Q: The target is a type II toxin-antitoxin system HicA family toxin: MSVNPLKNVSLKECRRFLLKVGCQNKRTTGGHEHWTRSDLLRPITIQTHIDPVPERIMKQIIKALEIDRDEFLEIMKSL

The starting nanobody, numbered sequentially, is: QVQLQESGGGLVQPGGSLRLSCAASGTLIANSRLGWYRQAPGKERELVASIDRKGYKIYAESVEGRFTISRDNVKNTLYLQMNSLKPEDTAMYYCRDSNRKSWGQGTQVTVSS

The predicted pose of the binder on its target:
Amino acid sequence: MSVNPLKNVSLKECRRFLLKVGCQNKRTTGGHEHWTRSDLLRPITIQTHIDPVPERIMKQIIKALEIDRDEFLEIMKSL
Amino acid sequence: QVQLQESGGGLVQPGGSLRLSCAASGTLIANSRLGWYRQAPGKERELVASIDRKGYKIYAESVEGRFTISRDNVKNTLYLQMNSLKPEDTAMYYCRDSNRKSWGQGTQVTVSS
């Protein structure tokens, strides 16, 4: 049975992950946090009232950061 | 076929330093996210450090400030400089290319108490 590490990621965990991989929260406006890193074409945006972060949003985040699911799991274990 | 070979492990006293190397063949490391992982007996494998294609580095909290990951794309080699070593750093250390899902065979680091 494979584990789906992208399910049930809390907002707190997602923020810790983004900090760990070098992103910065540049602004929070209107219930949205905008997270940047110099290599990203667009900021990563998460909604501050949706907890846990939807799996589809986590998929978009790790795709943008070029992190696969296995590496994401290992990074999350190290937090 | 990608081959990763770790070296530089050994026995060191607490407070000492080691530099691990991971020589890659069969791929260019410049195109990959690379990492160092470690596993002590009876424990789960854990991420120690990783570096992406753009040079962004991640460190486990337990090693931050003491270890430095780097790579030399010309030599096609990944490094881990380990300073201020502690007995809890004792483990088998593995190099990983995350894009190819390739692992090296490991190099032992032992920090005597």

A: All structures and binding outcomes here are predictions, with no measured affinities behind them.

Q: With the starting design as the template, what does K57A in CDR2 do?

A: Predicted binding is about the same, so the template stays. K57 has no steady target contact to lose, although the mutant's pose is uncertain.

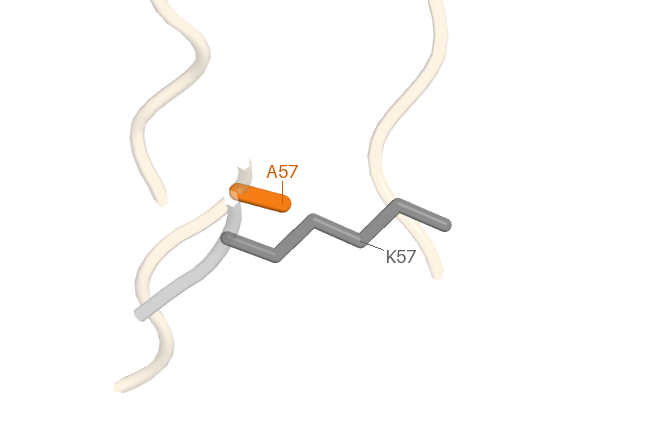
K57A, with no target residue close enough to draw; close-ups show old side chains in gray, new ones in orange and target residues in blue. The close-ups each come from a single predicted structure, whose polar contacts are dashed; the text counts only contacts that most of the models share.

Q: What about R33I/S98F, in CDR1 and CDR3?

A: The predicted effect is negative. In the template, R33 lies against target I67 and forms a salt bridge with target E71, which also hydrogen-bonds to binder S98. Neither new side chain can supply those polar bonds, a possible cause, but the mutant cannot be placed reliably.

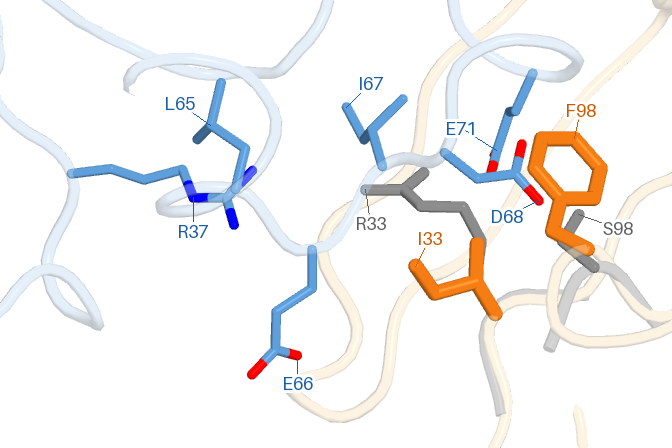
R33I/S98F laid onto the template's pose, with target R37, E66, I67, D68 and E71.

Q: And S98F alone?

A: It too is disfavored by the calculation. No dependable pose emerges, but losing the hydroxyl that bonds to target E71 plausibly matters in this template.

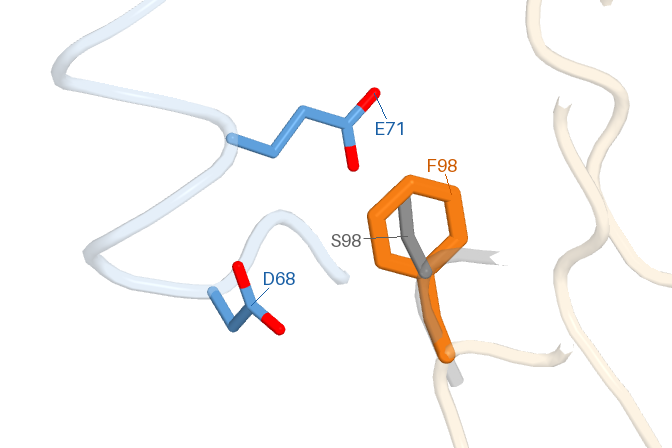
S98F beside target D68 and E71.

Q: How does I58E in CDR2 fare?

A: Predicted binding is weaker. I58 rests on target K20, V21 and I75, a largely nonpolar helical patch that probably suits a carboxylate poorly. Where the glutamate would sit is unresolved.

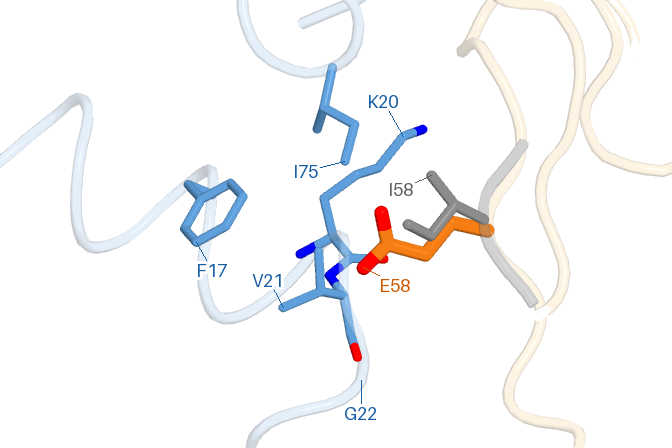
I58E laid onto the template's pose, with target K20, V21 and I75.

Q: What happens with S98N?

A: The predicted effect is neutral, and the template is kept. Asparagine could donate a hydrogen bond to target E71 as serine does, though the pose is too uncertain to confirm it.

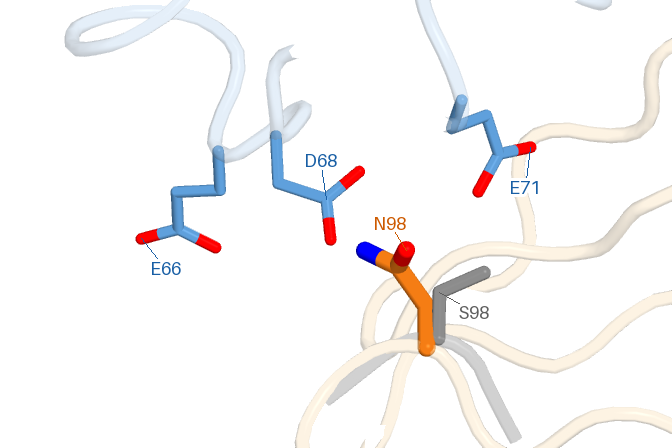
S98N near target E66, D68 and E71.

Q: And R33K/I58V?

A: The calculation shows no real preference, so neither is adopted. Lysine retains the charge that pairs with target E71, and valine stays nonpolar for the patch around target V21. That may explain the tolerance, but the mutant's placement is unclear.

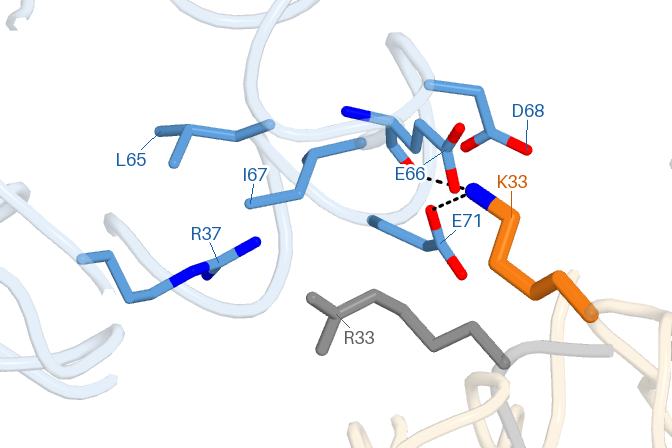
R33K with target R37, I67 and E71.

Q: What does R33I/D52N, in CDR1 and CDR2, do?

A: Predicted binding is much stronger, and this mutant becomes the template. Previously, binder R33 sat near the like-charged target R37, and binder D52 near the like-charged target D39. Both repulsions go, along with their respective salt bridges to target E71 and R37. Now N52 hydrogen-bonds to target D39, and both new residues lie against target E66.

The contacts shift elsewhere too. Binder R53 adds packing and a backbone hydrogen bond to target E66, and binder R96 meets target D70, while binder I58 and Y59 leave target K20 and binder Y56 loses its bond to target S38. Relieving repulsion may allow this fit, but neither substitution can be credited alone.

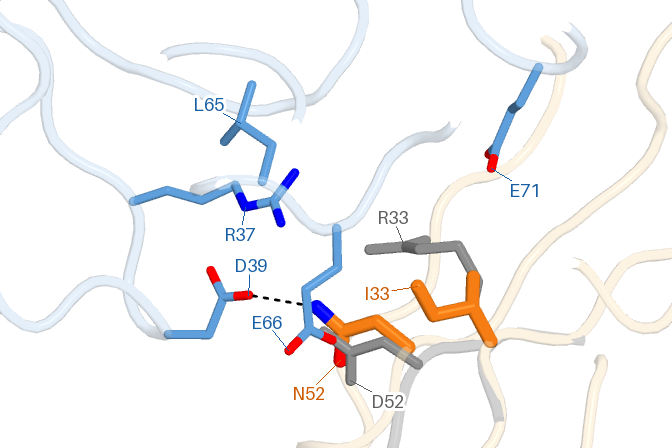
R33I/D52N, with the old binder laid onto the new pose, near target R37, D39, E66 and E71.

Q: What does S98F do on this template?

A: It is strongly favored by the calculation and is carried forward. Here S98 only grazes target D68 and E71, whereas the phenylalanine ring settles against both. Binder N52 gains a hydrogen bond to the target L65 backbone and binder K54 reaches target E66, although salt bridges from binder R45 and R96 to target E74 and D68 disappear. The reversal probably arises because serine no longer has a hydrogen bond to sacrifice.

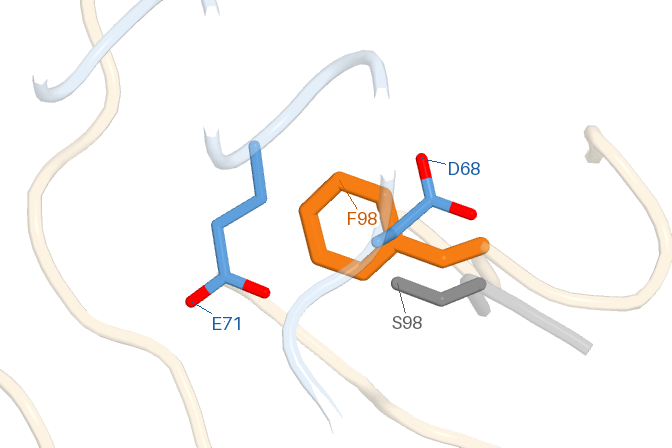
S98F with target D68 and E71.

Q: How about S50I/R53W, both in CDR2?

A: The predicted effect is strongly negative. S50 hydrogen-bonds to target E71, and R53 holds target E66 through packing, a salt bridge and a backbone hydrogen bond. The mutant loses both the hydroxyl and the charge, and has no trustworthy pose, so the blame cannot be divided.

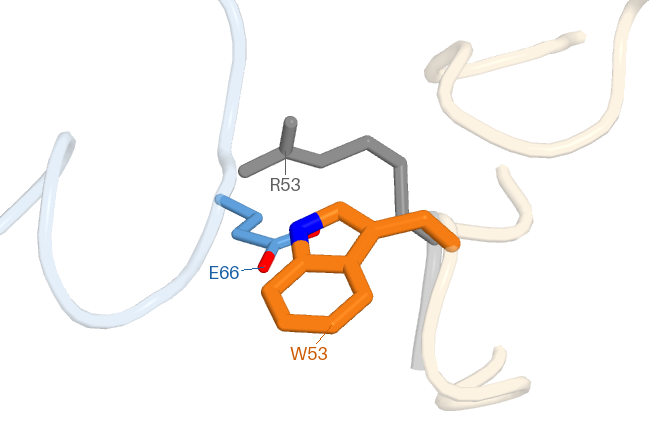
R53W laid onto the template's pose, beside target E66.

Q: What about N99D in CDR3?

A: Predicted binding is essentially unchanged, and N99 stays. Neither side chain makes lasting contact with the target.

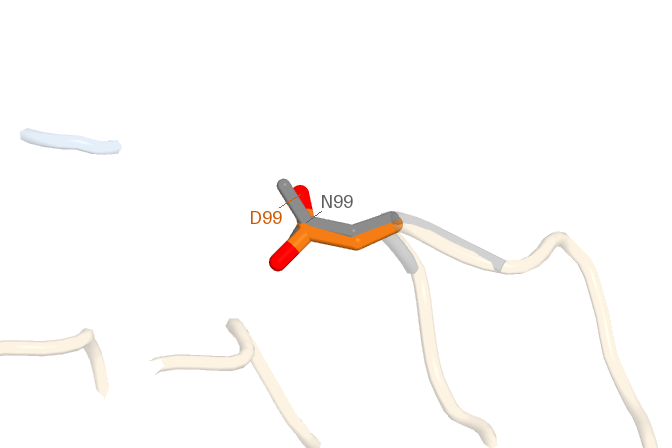
N99D, with no target residue near enough to draw.

Q: And I33V in CDR1?

A: Predicted binding is weaker. Valine still touches target E66, but binder K54 no longer does. The longer isoleucine may help seat that target loop against CDR2.

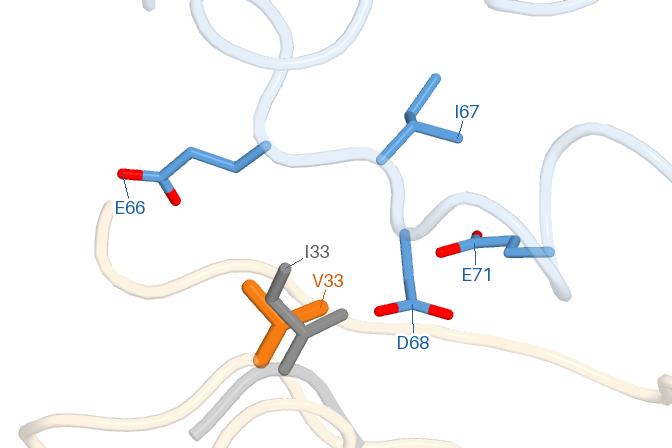
I33V with target E66, I67, D68 and E71.

Q: What does R53W do by itself?

A: The calculation strongly disfavors it, even with S50 intact. The pose becomes uncertain, and tryptophan cannot replace arginine's salt bridge to target E66, which is the likely cost.

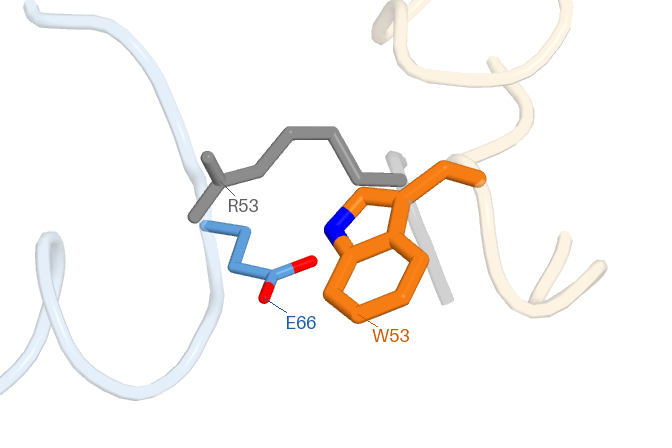
R53W next to target E66.

Q: And R53Y?

A: Predicted binding is again much weaker, with no settled pose. Tyrosine offers a hydroxyl but no positive charge, so both aromatic mutants suggest that target E66 needs a charged partner here.

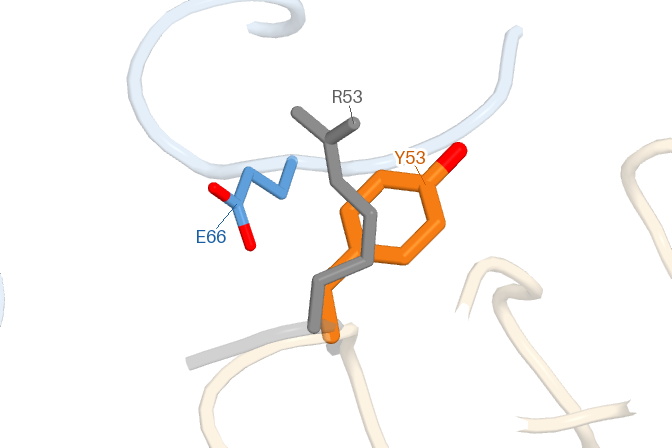
R53Y next to target E66.

Q: How does S50R fare?

A: Its predicted effect is large and negative. Arginine trades serine's hydrogen bond to target E71 for a salt bridge, and also bonds to the target E66 backbone. Binder Y37 and Y56 gain hydrogen bonds too. However, binder N52 loses its hold on target L65 and E66, and binder L47 leaves target E74. The bulk perhaps disturbs a close fit that the new bonds cannot repay.

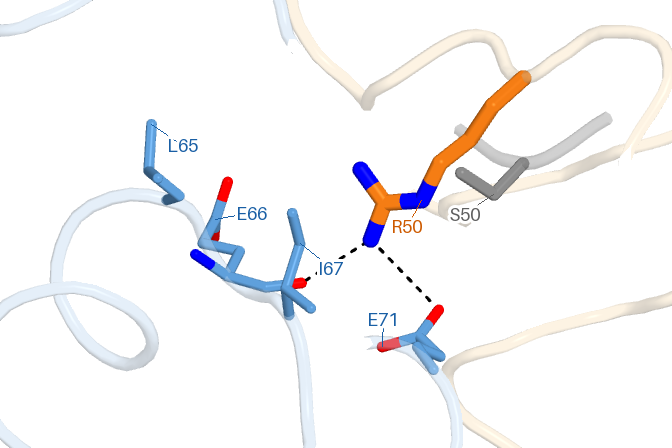
S50R with target L65, E66, I67 and E71.

Q: What about K54R in CDR2?

A: Predicted binding is stronger, making this the new template. K54 already lies against target D39 and E66 and bonds to the D39 backbone. Arginine keeps these contacts, adds salt bridges to both acids and hydrogen-bonds to the target A64 backbone. Its broad guanidinium group can serve several partners at once, which apparently outweighs sitting near the positive target R37.

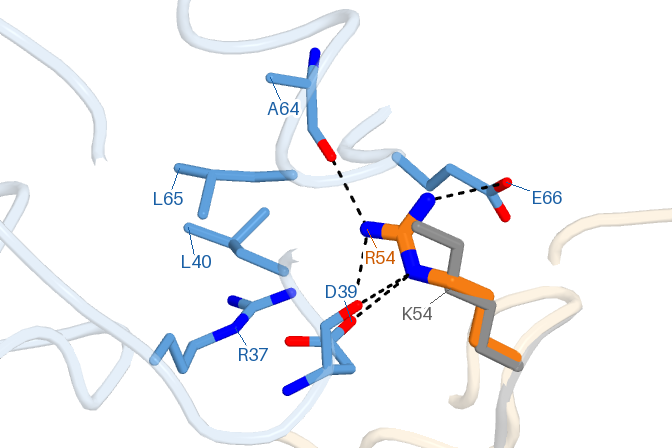
K54R with target R37, D39, A64 and E66.

Q: And F98Y in CDR3?

A: The predicted effect is neutral, so F98 remains. Either ring lies against target D68 and E71, and the hydroxyl adds no evident bond.

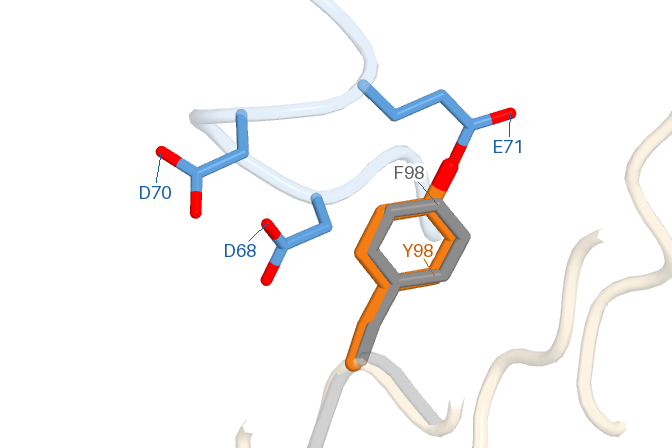
F98Y with target D68, D70 and E71.

Q: Which design comes out best overall?

A: The R33I/D52N/K54R/S98F mutant has a confidently modelled interface and much stronger predicted binding than the start: QVQLQESGGGLVQPGGSLRLSCAASGTLIANSILGWYRQAPGKERELVASINRRGYKIYAESVEGRFTISRDNVKNTLYLQMNSLKPEDTAMYYCRDFNRKSWGQGTQVTVSS

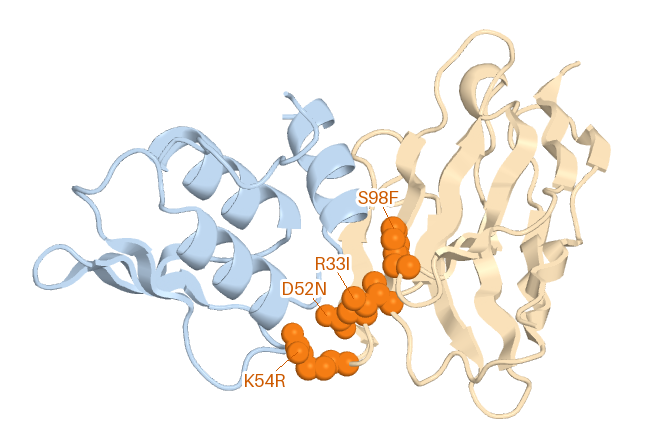
The final complex, with the target pale blue, the binder pale orange and side chains that differ from the start as orange spheres.

Q: What does this target want from a binder?

A: The predictions favor a close fit around the target's acidic loop residues D39 and E66. On the binder, that means arginines at 53 and 54, with neutral N52 and I33 adopted as a pair. They also favor small, polar S50 facing target E71 and, once that pair is present, an aromatic ring at 98 against target D68 and E71. Around this core, binder Y37 and L47 meet target E74, binder Y56 covers target R37 and D39, nonpolar binder I58 rests on target V21 and I67, and binder R96 pairs with target D70.

The calculations argue against aromatics at binder position 53, arginine at 50, shortening I33 to valine and, on the starting template, glutamate at 58. Positive charge appears to help on this acidic surface only where it fits without displacing neighboring contacts.